Biochemist: The target is a HIT family hydrolase from Sphingomonadaceae, with this sequence: MSLVGTYDPDNVFAKILRGELPCHRIWEDEDTLAFLDLFPQSPGHSLIIPKRGQARNLLDLDEASIAPLFRRAQMLMRVLVAELDPVGVQLLQFNGGDGGQSVFHVHVHLVPRFAGQALGIHAQQRGDPGELDAMAQRLRARIAQGEGGASEA

The starting design is an 85-residue minibinder: SKEKNRKEVAEHALIKAMLEEMAKNLDGADEELARLFEELRAAEAERVARSGDPDSEASKRAKAEVRRKIDEVYERINEIERRRQ

Structure prediction before any mutation:
């Protein structure tokens, strides 16, 4: 797939946004949807996608969507750190197939890293659905507690 | 158990859609990958045929075969991606 091209409204993330496919949802608001990666590189490997517009990657993303996307990434990174206590978190965004992009709807990866784990660029196995559902529940619960308890209200 | 079965079916549909998306976005055809997708389709058809008796051994085997074929497709996609790097 080229770096530049036409947005395909039938891509898997577009289908998730329309409710045609499920996801292991972590958070959803007016501007963004966050859910777990089906092929996690580590516990808590999350994806965040903009809901507005039809951007294939960062080249096409409307400037008004940039801040909401990264604001959500910051929030979720804080949640991942609080819940999972990683030693680091990668924030990754790929552009074009040769750049590592496999779904052409712009998305940000948050990949927690833990001591003693080999650094890899590929998951070796698909995530177990039960474990993914449990992880999503943990993260949602942390967000509800932190958003309600940690909000500056 | 009906809730668990519905969730498993929905999860398989999501995974299959993601694998199809990843394969579509690989450049070029791969005969092994095409064969593996055909085998996955056949395994899913068998699972559906057995869905009337979800606790039977035949149904359990059919579900396990779908999971195994999913893993085989994913591994082949990863292999293709590694060779191109």
């Amino acid at each position: 797939m080229s770096l530049v091209g036409t947005y395909d409204p039938d891509n898997v993330f577009a289908k998730i946004l329309r409710g045609e496919l499920p996801c292991h949802r972590i958070w959803e608001d007016e501007d963004t949807l966050a859910f777990l990666d089906l092929f996690p590189q580590s516990p808590g490997h999350s994806l965040i996608i903009p809901k507005r517009g039809q951007a294939r990657n960062l080249l096409d993303l409307d400037e008004a969507s940039i801040a909401p996307l990264f604001r959500r990434a910051q929030m979720l990174m804080r949640v991942l750190v609080a819940e999972l206590d990683p030693v680091g978190v990668q924030l990754l965004q790929f552009n074009g197939g040769d750049g590592g992009q496999s779904v052409f709807h712009v998305h940000v990866h948050l990949v927690p890293r833990f001591a003693g784990q080999a650094l890899g660029i590929h998951a070796q196995q698909r995530g177990d659905p039960g474990e993914l559902d449990a992880m999503a529940q943990r993260l949602r619960a942390r967000i509800a507690q932190g958003e309600g308890g940690a909000s500056e209200a | 158990s009906k809730e668990k079965n519905r969730k498993e079916v929905a999860e398989h549909a999501l995974i299959k859609a993601m694998l199809e998306e990843m394969a579509k976005n690989l450049d070029g055809a791969d005969e092994e990958l095409a064969r593996l997708f055909e085998e996955l389709r056949a395994a899913e058809a068998e699972r559906v045929a057995r869905s009337g008796d979800p606790d039977s051994e035949a149904s359990k085997r059919a579900k396990a075969e779908v999971r195994r074929k999913i893993d085989e497709v994913y591994e082949r996609i990863n292999e293709i991606e590694r060779r191109r790097q």

Where does it sit?

Structural biologist: Its first and third helices lie against a site made mostly of loops. The target offers a hydrophobic patch, including Val12, Phe13, Leu38, Phe39 and Val103, along with charged residues such as Asp8 and Arg126. The structures here are models, and every effect on binding is computed from them rather than measured.

Biochemist: With that design as our template, is changing Ala10 to Val, Leu14 to Trp and Asn25 to Phe an upgrade?

Structural biologist: No, a large predicted downgrade. In the template, Leu14 nestles among the target's Ile16, Leu21, Pro22 and Leu38, Asn25 hydrogen-bonds to the target's Ser102 backbone, and Ala10 grazes its Pro22. The variant has no reliable placement, so crowding by tryptophan and loss of that bond are only possible causes.

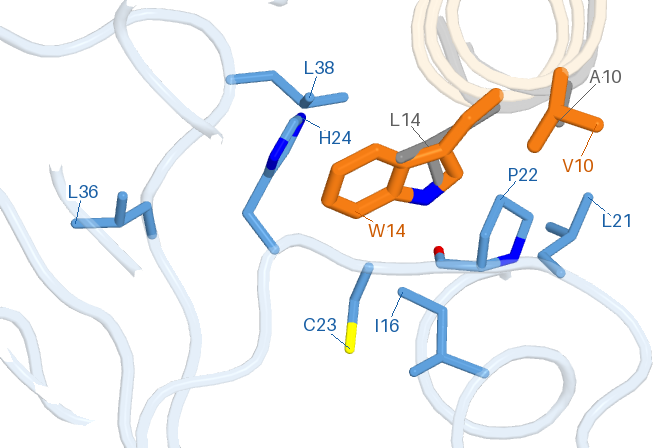
Leu14 to Trp and Ala10 to Val overlaid on the template's pose, with old side chains gray, new ones orange, and target residues including Ile16, Pro22 and Leu38 blue. The close-ups each come from a single predicted structure, whose polar contacts are dashed; a bond that most other predictions lack is treated as absent in the text.

Biochemist: Would a variant with Ala17 to Trp, Glu21 to His and Arg82 to Asn outcompete the template?

Structural biologist: No, it is predicted to lose badly. Glu21 rests against the target's Asn11, Val12 and Val103, while Ala17 brushes the target's Val12 and Leu21, and Arg82 its His122. Tryptophan may not fit where alanine does, but no convincing complex emerges to show that.

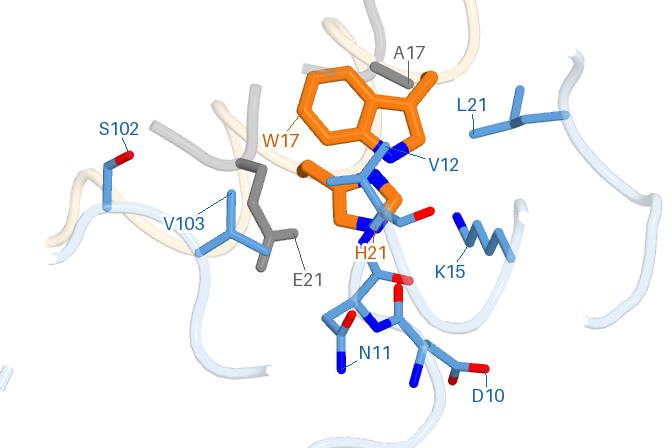
Glu21 to His and Ala17 to Trp, overlaid near target Asn11, Val12 and Leu21.

Biochemist: Can Arg82 to Glu alone out-bind the template?

Structural biologist: No, it ties in the predictions. Arginine only skims the target's His122 and glutamate finds no lasting partner, so this charge seems to matter little. The template stays.

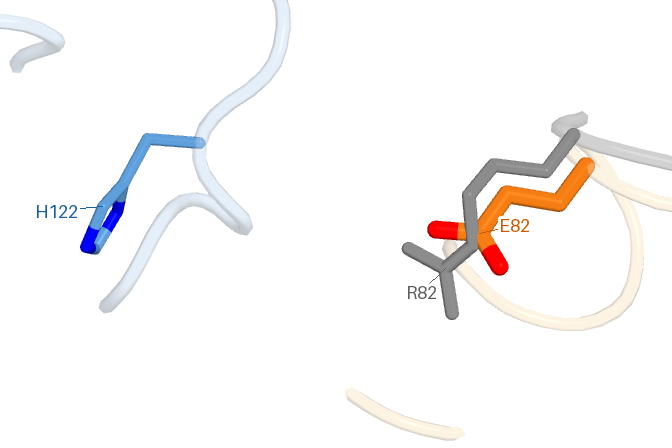
Arg82 to Glu, with target His122.

Biochemist: Is binding impaired by Glu21 to Tyr with Gln85 to Tyr?

Structural biologist: Yes, predicted binding is severely impaired, and the binder's position becomes uncertain. Terminal Gln85 hardly reaches the target's Ile121 and His122. I suspect the ring at position 21 fits poorly beside the target's Asn11 and Val12, though neither substitution is isolated.

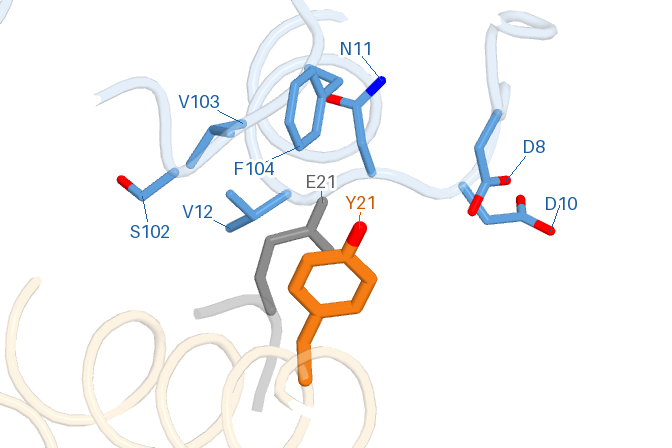
Glu21 to Tyr, overlaid near target Asn11, Val12 and Val103.

Biochemist: Is combining Ala17 to Val, Arg67 to Glu and Tyr74 to Glu an upgrade?

Structural biologist: No, a steep computed downgrade, without a trustworthy pose. Tyr74, on the third helix, lies against the target's Phe39 and Gln125 and hydrogen-bonds to its Ala123 backbone. A carboxylate could be costly in that greasy spot, even though the variant removes the binder's Arg67 from beside the target's like-charged Arg126. Extra bulk at position 17 could also contribute.

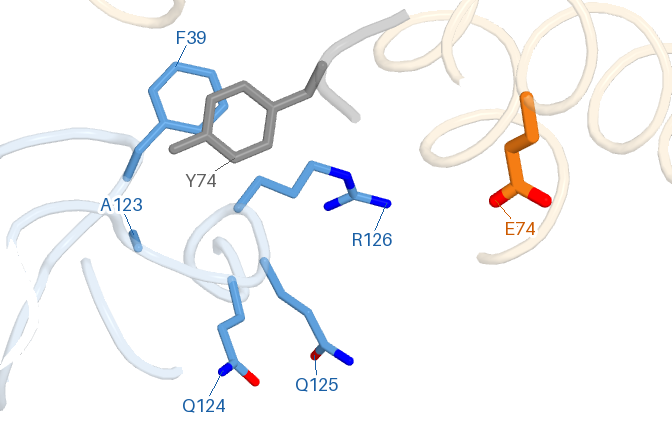
Tyr74 to Glu, overlaid near target Phe39, Ala123 and Gln125.

Biochemist: Would Asn25 to Leu by itself outcompete the template?

Structural biologist: No, it is expected to lose heavily. Asn25 touches the target's Met1 and Phe104 besides bonding to its Ser102 backbone, and with leucine the model settles on no clear arrangement. Leucine is similar in size but its side chain cannot hydrogen-bond, which suggests that the amide matters.

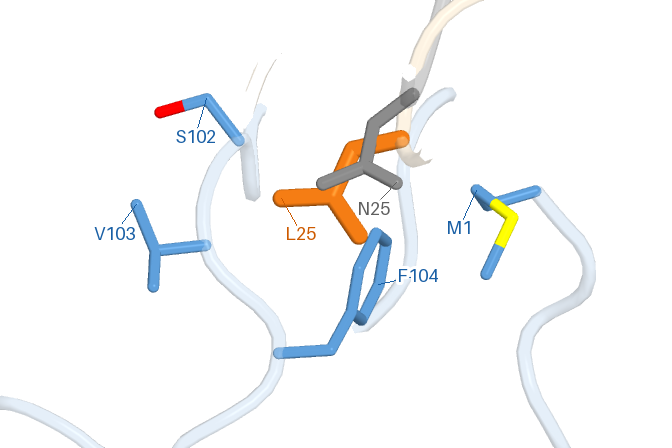
Asn25 to Leu, overlaid near target Met1, Ser102 and Phe104.

Biochemist: Can a variant with Met18 to Tyr and Lys60 to Arg out-bind the template?

Structural biologist: No, it falls far short in the predictions and cannot be placed reliably. Met18 reaches among the target's Val12, Phe13, Leu38, Phe39 and Val103, whereas Lys60 has no regular contact. The likelier problem is a rigid ring replacing a flexible chain in that hydrophobic hollow.

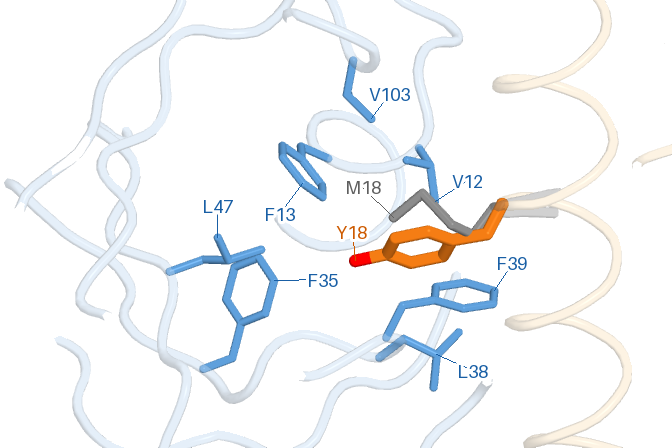
Met18 to Tyr, with target Val12, Phe13, Leu38 and Phe39.

Biochemist: Is binding impaired by Glu11 to Gln, Leu14 to Ala and Ile70 to Trp?

Structural biologist: Yes, modelled binding is greatly impaired. Glu11 hydrogen-bonds to the target's His24 and leans on its Pro129, while Ile70 just reaches its Arg126. Alanine would give up much of Leu14's packing, but with three substitutions and no dependable structure, the cause stays open.

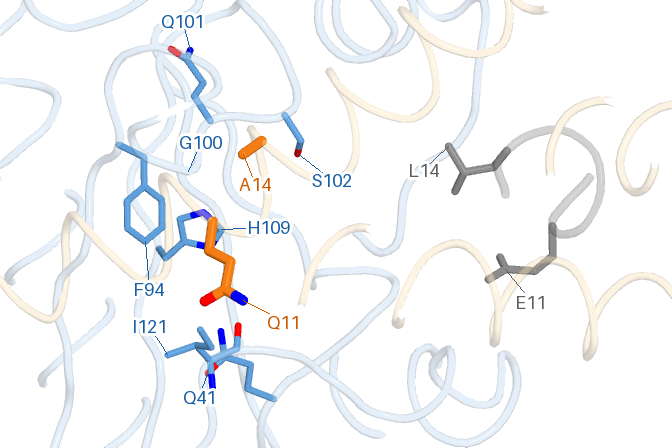
Leu14 to Ala and Glu11 to Gln in overlay, with target residues including Gln41, Phe94 and Gln101.

Biochemist: Is the set Ala10 to Val, Glu11 to Asp and Asp71 to Glu an upgrade?

Structural biologist: No, a major predicted downgrade, with the pose unresolved. Both acids keep their charge but change length. That might upset Glu11's bond to the target's His24 or Asp71's salt bridge to its Arg126, although the valine could also be responsible.

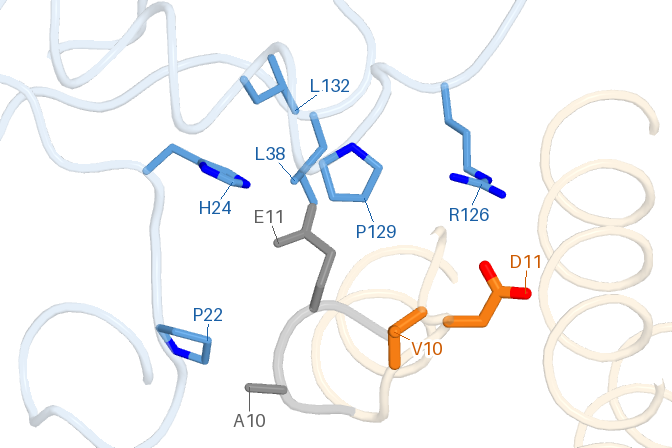
Glu11 to Asp and Ala10 to Val, overlaid near target Pro22, His24 and Pro129.

Biochemist: Would the Asp27 to Pro variant outcompete the template?

Structural biologist: Yes, by the predictions it plausibly would, and it becomes the template. Neither residue at this loop position holds a contact with the target. Elsewhere, the binder's Arg84 now meets the target's Gly97 and forms a salt bridge with its Asp98. Proline restricts the backbone, so it may help indirectly by shaping the loop.

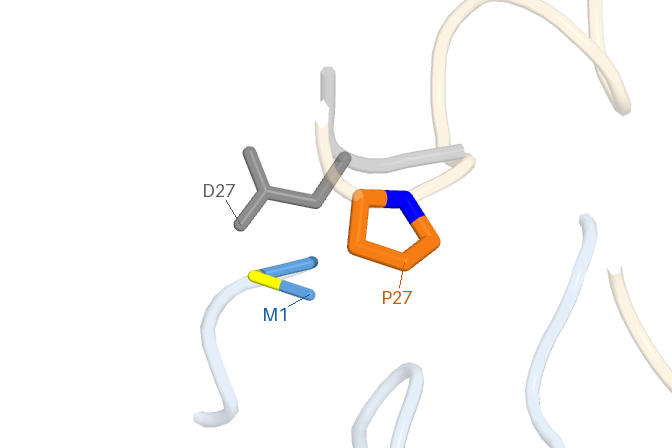
Asp27 to Pro, with target Met1.

Biochemist: Can Met18 to Arg out-bind this new template?

Structural biologist: No, its computed binding falls far short, and no credible pose appears. Replacing methionine would put a charge against the target's Phe13, Leu38 and Phe39, and burying it there is probably too expensive.

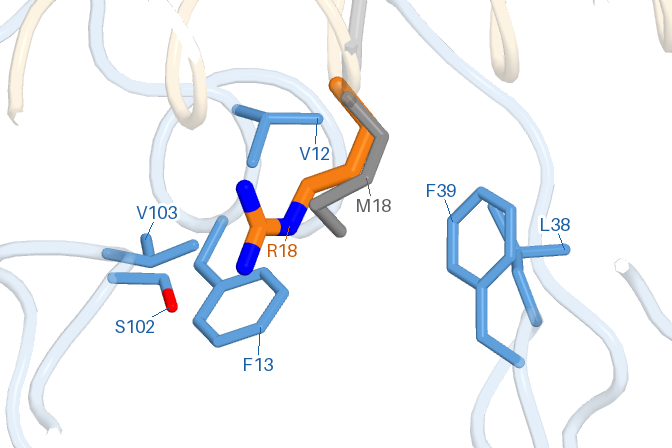
Met18 to Arg, overlaid near target Phe13, Leu38 and Phe39.

Biochemist: Is binding impaired by Glu21 to Ile, Asn25 to Val and Asp71 to Gln?

Structural biologist: Yes, the prediction is a drastic loss, with no settled complex. Valine cannot keep Asn25's bond to the target's Ser102, glutamine cannot form a salt bridge with its Arg126, and isoleucine brings a branched hydrocarbon beside its Asn11. Any of these could contribute.

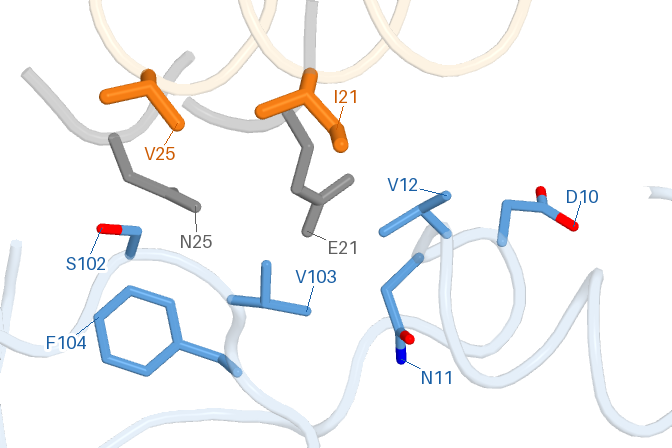
Glu21 to Ile and Asn25 to Val, overlaid near target Asn11, Ser102 and Phe104.

Biochemist: Is changing Ala10 to Leu, Glu11 to Tyr and Asn78 to Ala an upgrade?

Structural biologist: No, a predicted downgrade. Leu10 now presses on the target's Pro22, and Ile15 reaches its Phe39. Tyr11 stays against the target's Pro129 but bonds to its Gly127 backbone instead of His24, while position 78 has no stable contact either way. Perhaps the His24 bond is worth more than the added packing.

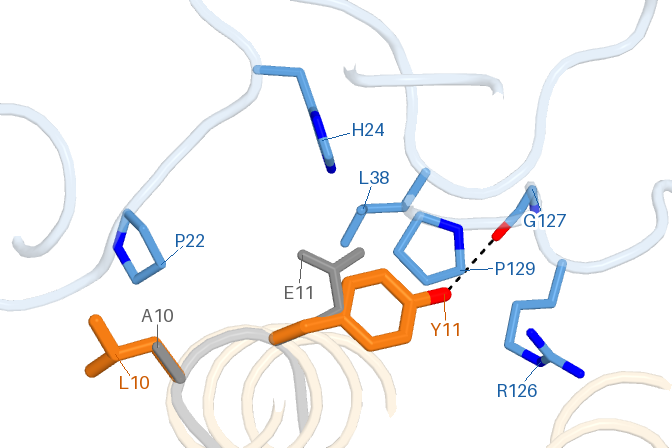
Glu11 to Tyr and Ala10 to Leu, with target Pro22, His24 and Gly127.

Biochemist: Would Glu21 to Asp with Asn78 to Gln outcompete the template?

Structural biologist: Yes, it is expected to, and both carry forward. The shorter Asp21 lets go of the target's Val103, keeps its Asn11 and Val12 contacts, and adds a hydrogen bond to the Val12 backbone. The longer Gln78 bonds to the target's Ala123 backbone, and Ala17 settles onto its Val12. Either new bond could explain the gain.

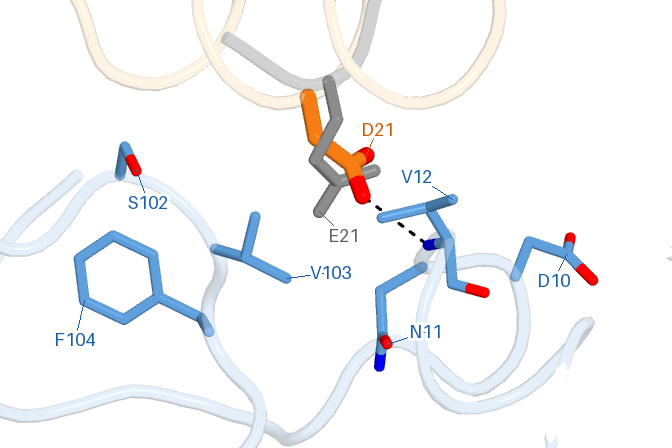
Glu21 to Asp, with target Asn11, Val12 and Val103.

Biochemist: Can a variant with Arg67 to Glu, Tyr74 to Leu and Gln78 back to Asn out-bind that one?

Structural biologist: Yes, in the predictions it can, so it becomes the template. Where Arg67 only grazes the target's Arg126, Glu67 makes a salt bridge. Leu74 gives up tyrosine's bond to the target's Ala123 but fits against its Phe39, Gln124, Gln125 and Arg126. At position 78, the backbone bond shifts from the target's Ala123 to Gln124, with asparagine touching both.

Elsewhere, Ile70 meets the target's Arg126 and Pro27 its Gly97 and Asp98, though Arg84 loses a bond to the Gly97 backbone. Charge pairing and closer packing may share the credit. Glu67 also appears in the losing variant with Val17 and Glu74, which points suspicion there toward those two.

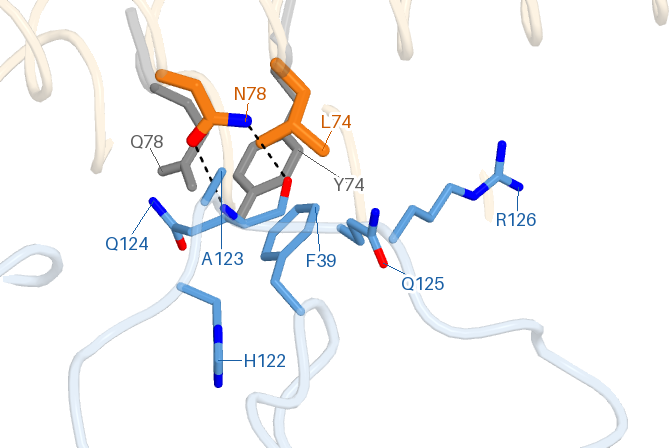
Tyr74 to Leu and Gln78 to Asn, with target Phe39, Ala123 and Gln124.

Biochemist: Is binding impaired by Phe37 to Val?

Structural biologist: Not at all; predicted binding is enhanced, and valine joins the template. Position 37 is on the second helix, where neither side chain keeps contact with the target. The one change is that Asn25 stops packing against the target's Ser102 while keeping the hydrogen bond. The contacts don't explain this gain.

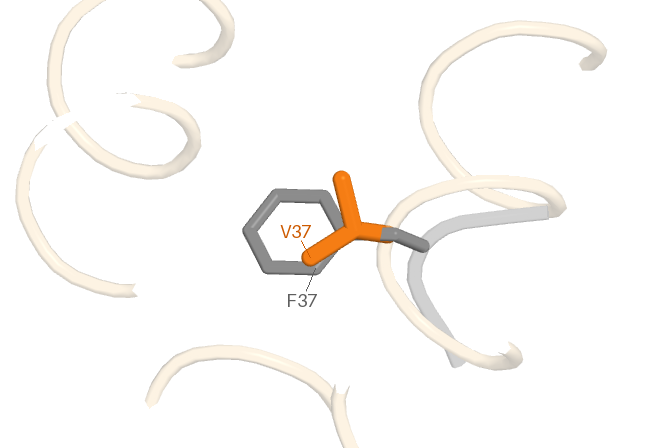
Phe37 to Val, with no target residue close enough to draw.

Biochemist: Is Leu14 to Val an upgrade?

Structural biologist: No, more of a predicted sidegrade, so leucine stays. Valine keeps the contacts with the target's Ile16, Pro22 and Leu38 and adds Leu21. A somewhat smaller aliphatic side chain apparently serves about as well.

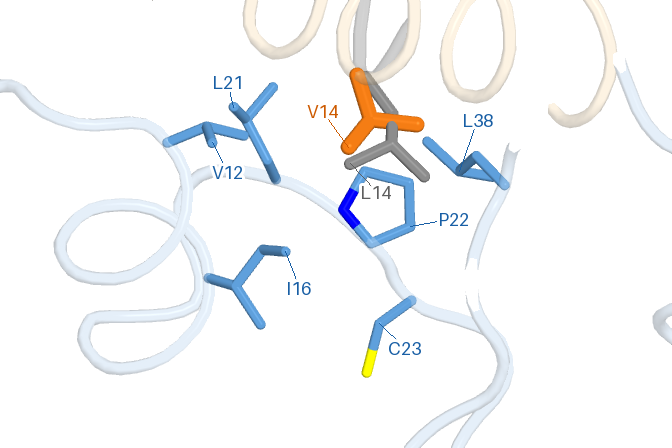
Leu14 to Val, with target Ile16, Leu21, Pro22 and Leu38.

Biochemist: Which design comes out best overall?

Structural biologist: The one carrying Glu21 to Asp, Asp27 to Pro, Phe37 to Val, Arg67 to Glu and Tyr74 to Leu. It is predicted to bind far better than the start, with a confidently modelled interface. Its sequence is: SKEKNRKEVAEHALIKAMLEDMAKNLPGADEELARLVEELRAAEAERVARSGDPDSEASKRAKAEVERKIDEVLERINEIERRRQ

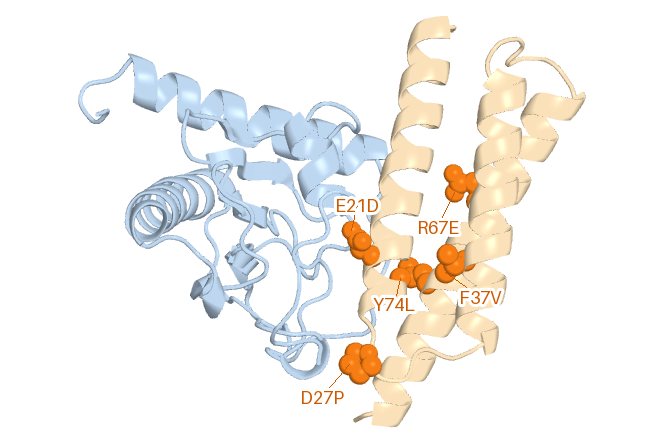
The whole final complex, target pale blue and binder pale orange, with side chains that differ from the start as orange spheres.

Biochemist: So what does this target want from a binder?

Structural biologist: On the first helix, the predictions favor flexible, nonpolar Met18 in the hydrophobic patch and leucine or valine at position 14. Around them go polar side chains of suitable reach: Glu11, Asp21 and Asn25, bonding respectively to the target's His24, Val12 backbone and Ser102 backbone.

On the third helix, they favor acids at 67 and 71 facing the target's Arg126, leucine at 74 against its Phe39, and an amide at 78 for its backbone, though those preferences come from combined substitutions. Pro27 and Val37 each help, possibly indirectly.

The clearest things to avoid are arginine at 18 and leucine at 25. With less certainty, the predictions also discourage rings at 18 or 21, very large or very small residues at 14, and an acid at 74.